Antibody mutations at the interface with a Nocardia recombinase

The target is a resolvase/invertase-type recombinase catalytic domain-containing protein from Nocardia.

Target sequence: MIYGYARAAHPWDLTVEVVSLRRSGCDHVFHDAYTEDDPREDWAQLIERVQPGDTIRFVEFDRVARDTDEAVFILDGLTELGVQTEFLVHRH

Starting antibody Fv, numbered sequentially along each chain: VH: QVQLVQSGAEVRKPGASTKVSCKASGYAFRFRFIHWVRQAPGQGLEWMGIINPYNGSTTYAQKLQGRVTMTRDTSTSTVYMELSSLRSEDTAVYYCARDKYFGPYPTYEMDYWGQGTLVTVSS VL: QSVLTQPSSVSGTPGQRVTISCSGSSSNIGSNSVNWYQQLPGTAPKLLIYGNSIRPSGVPDRFSGSKSGTSASLAISGLQSEDEADYYCAAYDSSLDAGVFGGGTKLTVL

The two are predicted to dock like this:
Amino acid sequence: MIYGYARAAHPWDLTVEVVSLRRSGCDHVFHDAYTEDDPREDWAQLIERVQPGDTIRFVEFDRVARDTDEAVFILDGLTELGVQTEFLVHRH
Amino acid sequence: QVQLVQSGAEVRKPGASTKVSCKASGYAFRFRFIHWVRQAPGQGLEWMGIINPYNGSTTYAQKLQGRVTMTRDTSTSTVYMELSSLRSEDTAVYYCARDKYFGPYPTYEMDYWGQGTLVTVSS
Amino acid sequence: QSVLTQPSSVSGTPGQRVTISCSGSSSNIGSNSVNWYQQLPGTAPKLLIYGNSIRPSGVPDRFSGSKSGTSASLAISGLQSEDEADYYCAAYDSSLDAGVFGGGTKLTVL
Repeated sequence: MIYGYARAAHPWDLTVEVVSLRRSGCDHVFHDAYTEDDPREDWAQLIERVQPGDTIRFVEFDRVARDTDEAVFILDGLTELGVQTEFLVHRH
Repeated sequence: QVQLVQSGAEVRKPGASTKVSCKASGYAFRFRFIHWVRQAPGQGLEWMGIINPYNGSTTYAQKLQGRVTMTRDTSTSTVYMELSSLRSEDTAVYYCARDKYFGPYPTYEMDYWGQGTLVTVSS
Repeated sequence: QSVLTQPSSVSGTPGQRVTISCSGSSSNIGSNSVNWYQQLPGTAPKLLIYGNSIRPSGVPDRFSGSKSGTSASLAISGLQSEDEADYYCAAYDSSLDAGVFGGGTKLTVL
């Protein structure tokens, strides 16, 4: 499975990301809008759904997390799960 | 399927120690914080502390500082909670619970809980 | 006592709407999200609400949460006999660097 994950502060920007990920060939696109508490419900569902050999595709690196150390931690965890990551902006 | 399976009930004397285990399965063990929460008979929930299985770092409730130790074994996907110098008021059901966030910091939202371990301290 | 304050009990009849209050301070509810747990008799707690108002998958939409200032509320509409349980609010407390719970509310369905 190739999953997309989108995350943006504004509904228009989120819609653009979802469309871009679908056009790139994602089988399903999960998305979260930034909120005051940032609950990331779709991210949580995606993490529970992925299997070894699946791919998660992002538009760009900072969609993993805004903080670089957090993003690296998350990507390391996905590697342990056997999940590949790709990024549209830097030609995944 | 996510599961947290705890060790069995224990009976201890005052002044002894107890060590409760919590074996995780169905998720990436190192990448989710684990909380420990206890509940004395007929009482409410009391947060005891939290461990980061990635690096073993811990934070404990002030009231328990110096008596509680939380550790993990990444090779068996197991966390441990040890409580020393036991008192009768330590009689409780002890729960481990997974933090909801897949990331390097906890959100203090506990989405999966172990079945609980009754520790009885009797004099 | 408990850092967060809840009523010790509430009651209602089937179909009624009931609310459970949770009072805290600026270091917990005022600055951090509130989560709620349901504990059926003899079982472990179950996450019912997180992020103030978000239901995890599998939680019926008749459960709703809200937060205002340093207080939070859990509402249960269309009350059913299976809702009879203990309910706990919880949050991170930045001054204690700890998770904190309310004292629990026993819901009785008459």

All structures and binding effects described here come from prediction rather than measurement.

Trial 1. Problem: The starting antibody is the first template. Do VH R30->Y and VL S57->A together sacrifice binding strength? Solution: Yes, predicted strength falls, and the template stays. VH R30 in CDR-H1 forms a salt bridge with target E80, while VL S57 in CDR-L2 has no stable contact. The double mutant cannot be placed reliably on the target, so contacts offer no explanation and neither mutation can be singled out.

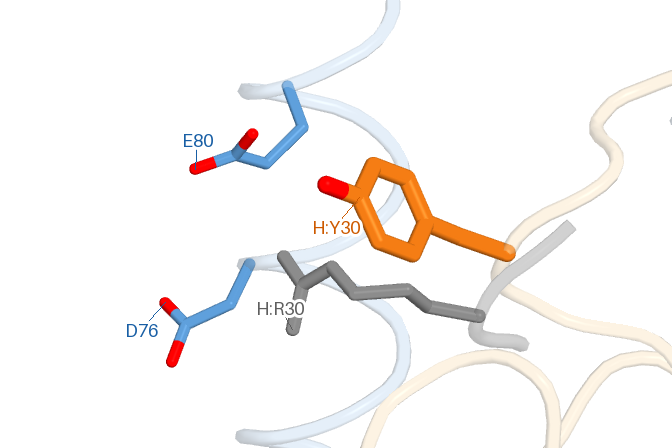
VH R30->Y beside target D76 and E80, with the old side chain gray, the new one orange and target residues blue. Each close-up shows one of several predicted models, with close polar atoms joined by dashes; only those that persist from model to model count as bonds in the text.

Trial 2. Problem: Suppose VH F102->I is introduced. What happens to binding? Solution: Predicted binding decreases sharply, and the mutation is dropped. F102 in CDR-H3 rests against a nonpolar patch of target I47, I74, G77, L78 and L81. Isoleucine is also hydrophobic, but branches close to the backbone and may fit this loop poorly. That is tentative, since the variant's binding geometry is uncertain.

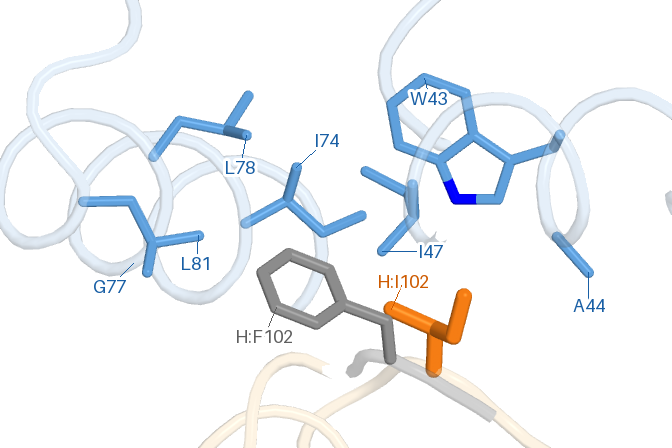
VH F102->I with target W43, A44, I47, I74, G77, L78 and L81.

Trial 3. Problem: Is VL S33->N predicted to strengthen or weaken binding? Solution: Neither; predicted binding stays about the same, and S33 remains. Both small polar side chains only graze target D37 from CDR-L1, which suggests a peripheral position.

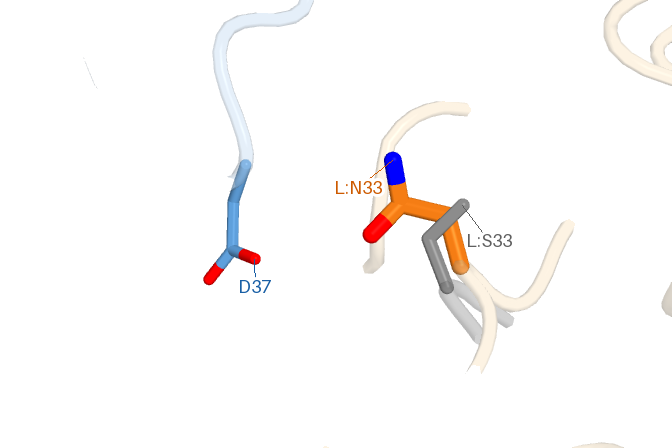
VL S33->N near target D37.

Trial 4. Problem: True or false: VH F31->Y would outperform the template. Solution: True, it is predicted to bind better and becomes the template. In CDR-H1, either ring lies against F73, D76, G77 and E80 on a target helix, where glycine's lack of a side chain leaves room. Tyrosine adds a hydrogen bond to target D76, so it probably benefits from serving both the nonpolar and acidic parts of this surface.

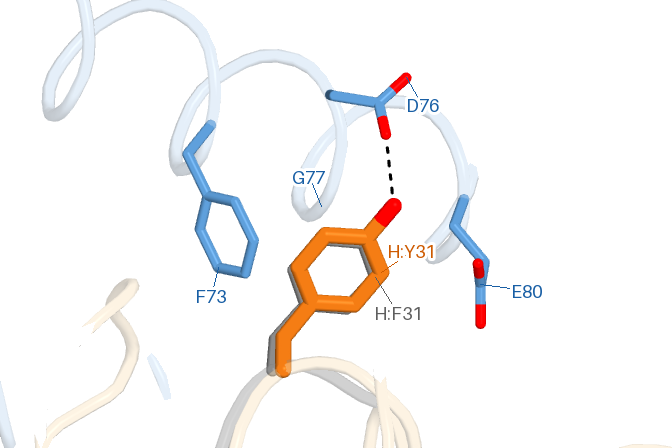
VH F31->Y with target F73, D76, G77 and E80.

Trial 5. Problem: Does VH F102->Y sacrifice binding strength? Solution: Yes, predicted strength is sacrificed, so F102 stays. Tyrosine keeps contact with target I47, I74, G77 and L78 but loses L81. It adds hydrogen bonds to the backbone of target I74 and L78, and VL S57 now meets target Q45. These gains may not repay the cost of fitting a longer, hydroxyl-tipped ring into the patch.

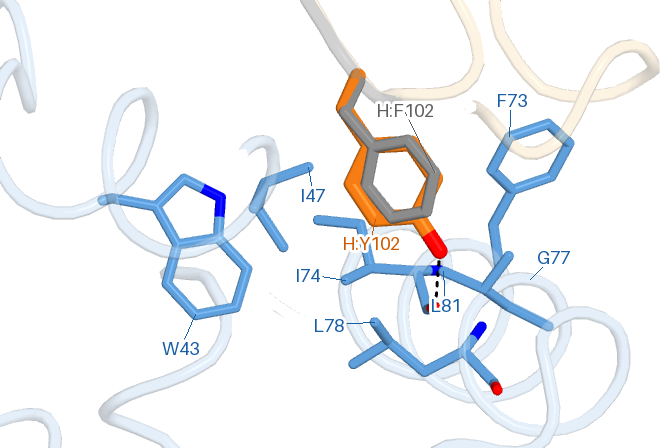
VH F102->Y with target W43, I47, F73, I74, G77, L78 and L81.

Trial 6. Problem: What happens to binding if VH Y31->S is introduced? Solution: Predicted binding decreases, and Y31 is retained. Serine gives up the hydrogen bond to target D76 and only brushes F73, G77 and E80. VH Y54 picks up a hydrogen bond to D76 instead, so the missing ring is the likelier cause of the loss.

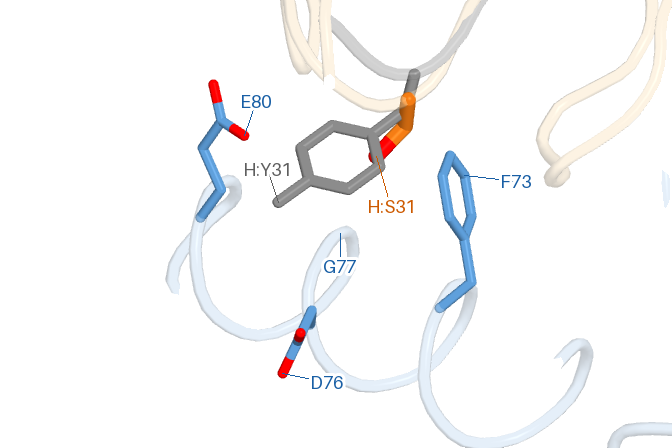
VH Y31->S with target F73, D76, G77 and E80.

Trial 7. Problem: Is VH A28->W expected to strengthen or weaken binding? Solution: It is expected to weaken it, leaving the template unchanged. Alanine in CDR-H1 touches target L81, while tryptophan also reaches V50, L78 and V83. However, VH Y31 loses both its packing and its hydrogen bond with target D76. The bulky ring seems to win contacts at its neighbor's expense.

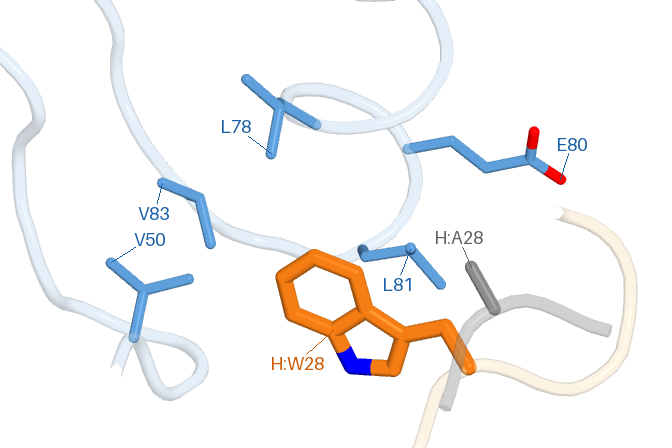
VH A28->W with target V50, L78, E80, L81 and V83.

Trial 8. Problem: True or false: VH R98->K would bind better than the template. Solution: False, it is predicted to underperform and is set aside. R98 at the base of CDR-H3 forms a salt bridge with target E48. Lysine makes no lasting contact, and the bridge from VH R32 to E48 disappears too. Positive charge alone appears insufficient; arginine's reach and forked tip probably matter.

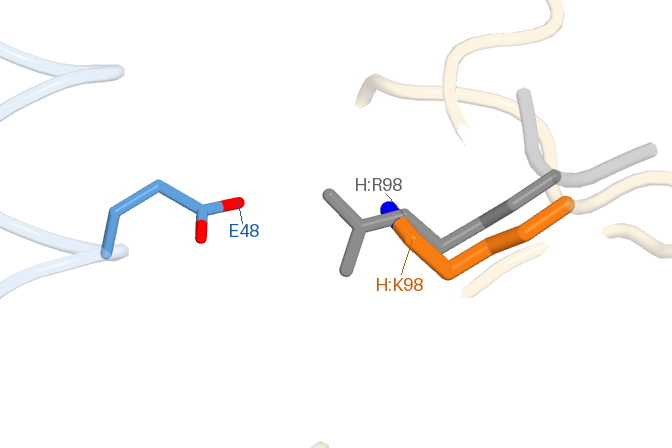
VH R98->K near target E48.

Trial 9. Problem: Does VL Y50->W cost binding strength? Solution: No, predicted strength improves, and W50 joins the template. This framework tyrosine hydrogen-bonds to target E41. Tryptophan instead lies across target P39, E41 and A44, where a loop meets a helix. Its broader ring plausibly gains more by covering proline and alanine than it loses with the hydrogen bond.

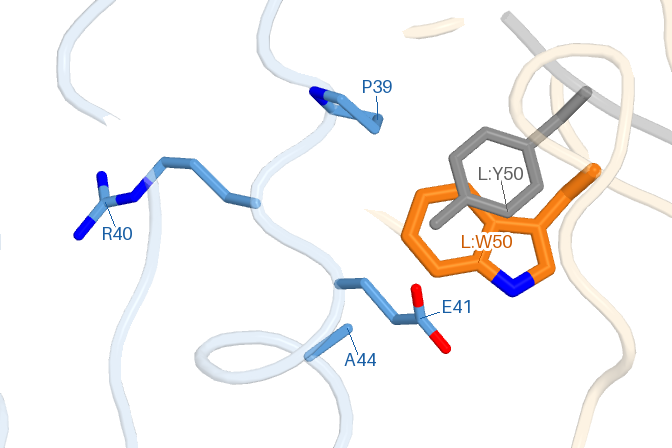
VL Y50->W with target P39, R40, E41 and A44.

Trial 10. Problem: Suppose VH Y105->T is made. How does binding respond? Solution: Predicted binding decreases, so Y105 stays. This CDR-H3 tyrosine both leans on target E70 and hydrogen-bonds to it. Threonine has a hydroxyl but is apparently too short to hold a contact. New packing between VH Y101 and E70 does not make up the difference.

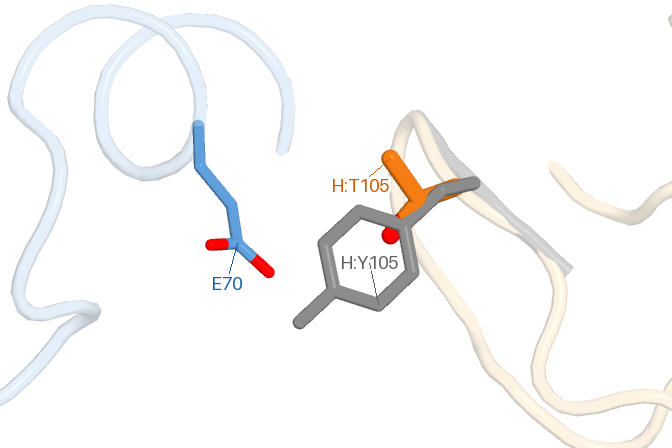
VH Y105->T near target E70.

Trial 11. Problem: Are VH Y101->T and VH P104->F together predicted to strengthen or weaken binding? Solution: They are predicted to weaken it, and neither is kept. In CDR-H3, T101 loses tyrosine's hydrogen bond to target E70. F104 keeps proline's contacts with target E70 and F73, adds D69, and makes a backbone hydrogen bond to E70. Meanwhile, VH Y105 switches its hydrogen bond from E70 to target D67. Losing both tyrosine bonds to E70 may be the cost, but the mutations cannot be judged separately.

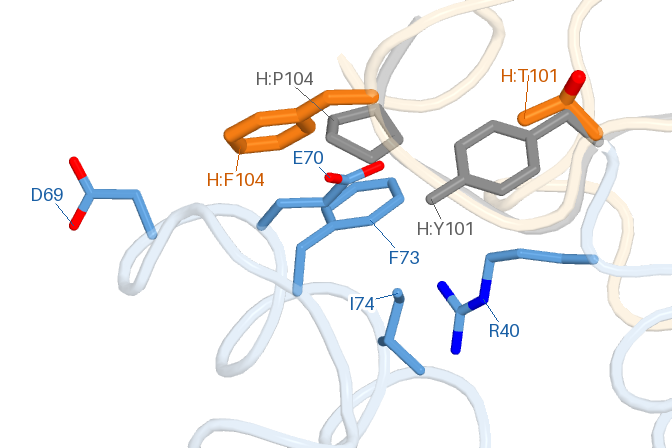
VH P104->F and Y101->T with target R40, D69, E70, F73 and I74.

Trial 12. Problem: True or false: VH G103->Q would outperform the template. Solution: False, predicted binding is far weaker, and G103 remains. This CDR-H3 glycine skims target F73 and I74, and glutamine similarly skims E70 and F73. Yet VH Y101 and Y105 both lose their hydrogen bonds to target E70, and Y105 loses its packing there. The loop probably needs glycine's small size or backbone freedom to position its neighbors.

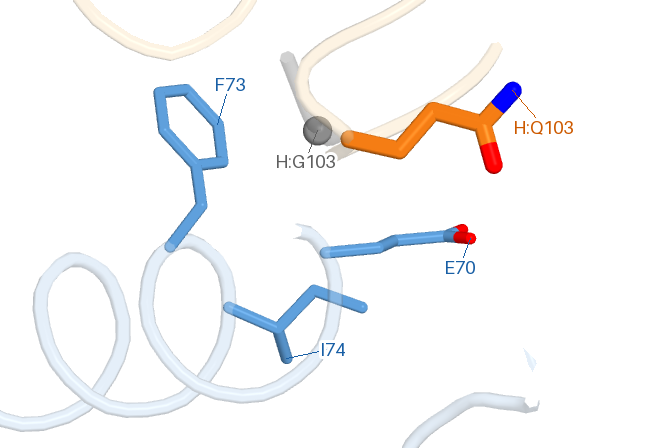
VH G103->Q with target E70, F73 and I74.

Trial 13. Problem: Do VH N52->L and VH F102->N together sacrifice binding strength? Solution: No, predicted strength improves, and both enter the template. N52 in CDR-H2 has no stable contact, whereas leucine adds nonpolar packing against target F73. N102 keeps only target I47 from phenylalanine's patch but hydrogen-bonds to W43, and VH Y112 gains a hydrogen bond to target E48. Neither mutation is tried alone, so the credit belongs to the pair. An aromatic ring at VH 102 is evidently dispensable in this combination.

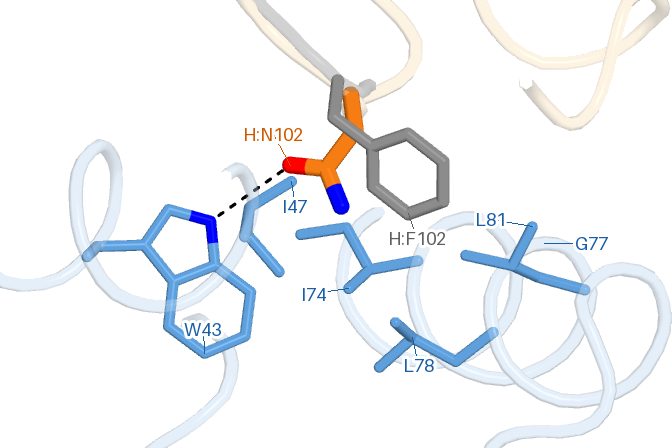
VH F102->N with target W43, I47, I74, G77, L78 and L81.

Trial 14. Problem: What happens to binding with VH G103->D? Solution: Predicted binding drops steeply, and the mutation is discarded. In place of glycine's light touch on target F73 and I74, aspartate forms a salt bridge with R40 but sits near the like charge of E70. VH Y101 leaves E70 for the backbone of target P39 and R40. At target E48, VH R32 regains its bridge while VH Y112 loses its hydrogen bond. Repulsion may contribute, but neutral glutamine also fares badly, pointing to the loss of glycine itself.

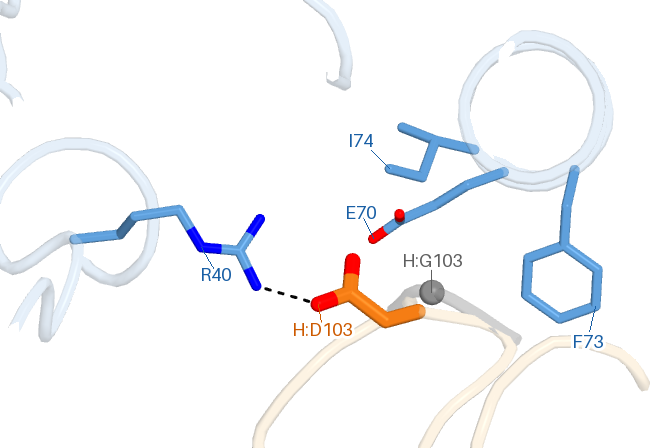
VH G103->D with target R40, E70, F73 and I74.

Trial 15. Problem: Is VH R30->A predicted to strengthen or weaken binding? Solution: Neither; predicted binding is about the same, and R30 stays. Alanine gives up the salt bridge to target E80 and just grazes F73. The bridge therefore seems to contribute little, and its removal alone is unlikely to explain trial 1.

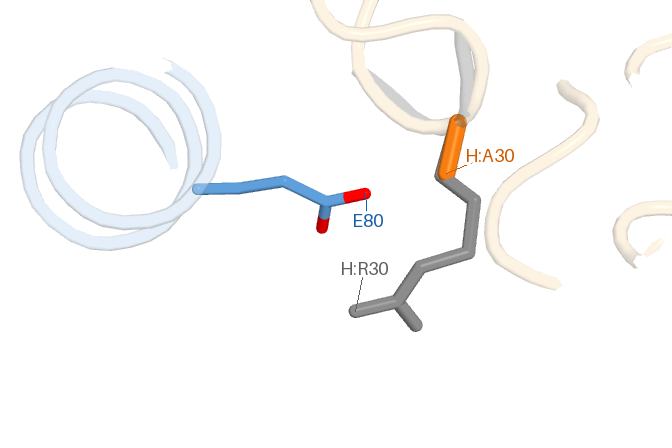
VH R30->A near target E80.

The best design is the template from trial 13, carrying VH F31->Y, N52->L and F102->N, plus VL Y50->W. It is predicted to bind far better than the starting antibody, with a confidently modelled interface.

Final sequence: VH: QVQLVQSGAEVRKPGASTKVSCKASGYAFRYRFIHWVRQAPGQGLEWMGIILPYNGSTTYAQKLQGRVTMTRDTSTSTVYMELSSLRSEDTAVYYCARDKYNGPYPTYEMDYWGQGTLVTVSS VL: QSVLTQPSSVSGTPGQRVTISCSGSSSNIGSNSVNWYQQLPGTAPKLLIWGNSIRPSGVPDRFSGSKSGTSASLAISGLQSEDEADYYCAAYDSSLDAGVFGGGTKLTVL

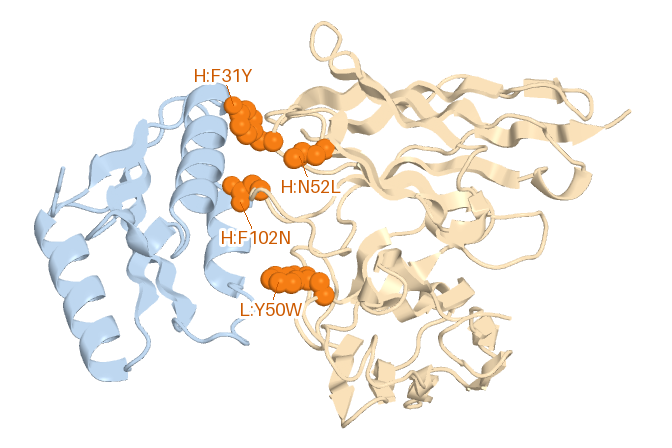
The final complex, with the target pale blue, the antibody pale orange and side chains that differ from the start as orange spheres.

What does this target want from a binder? The predictions favor broad packing around target F73, supplied by VH Y31, L52, Y54 and P104. Tyrosine does best of the residues tried at VH 31, although its hydrogen bond to target D76 is absent from the final model. They also favor tryptophan at VL 50 over target P39, E41 and A44, and the pairing of VH L52 with N102, which reaches target W43 and I47.

Two target glutamates appear to need well-placed partners: the tyrosines VH Y101 and Y105 for E70, and VH R98, joined by Y112, for E48. Glycine at VH 103 seems to preserve this arrangement. VH 30 tolerates alanine, and VL 33 tolerates asparagine.

The predictions argue against replacing VH G103, shortening VH Y31 or Y105, substituting lysine for VH R98, putting tryptophan at VH 28, or swapping VH F102 for isoleucine or tyrosine. Added contacts are a poor bargain in these models when they displace the ones around target E70 or D76.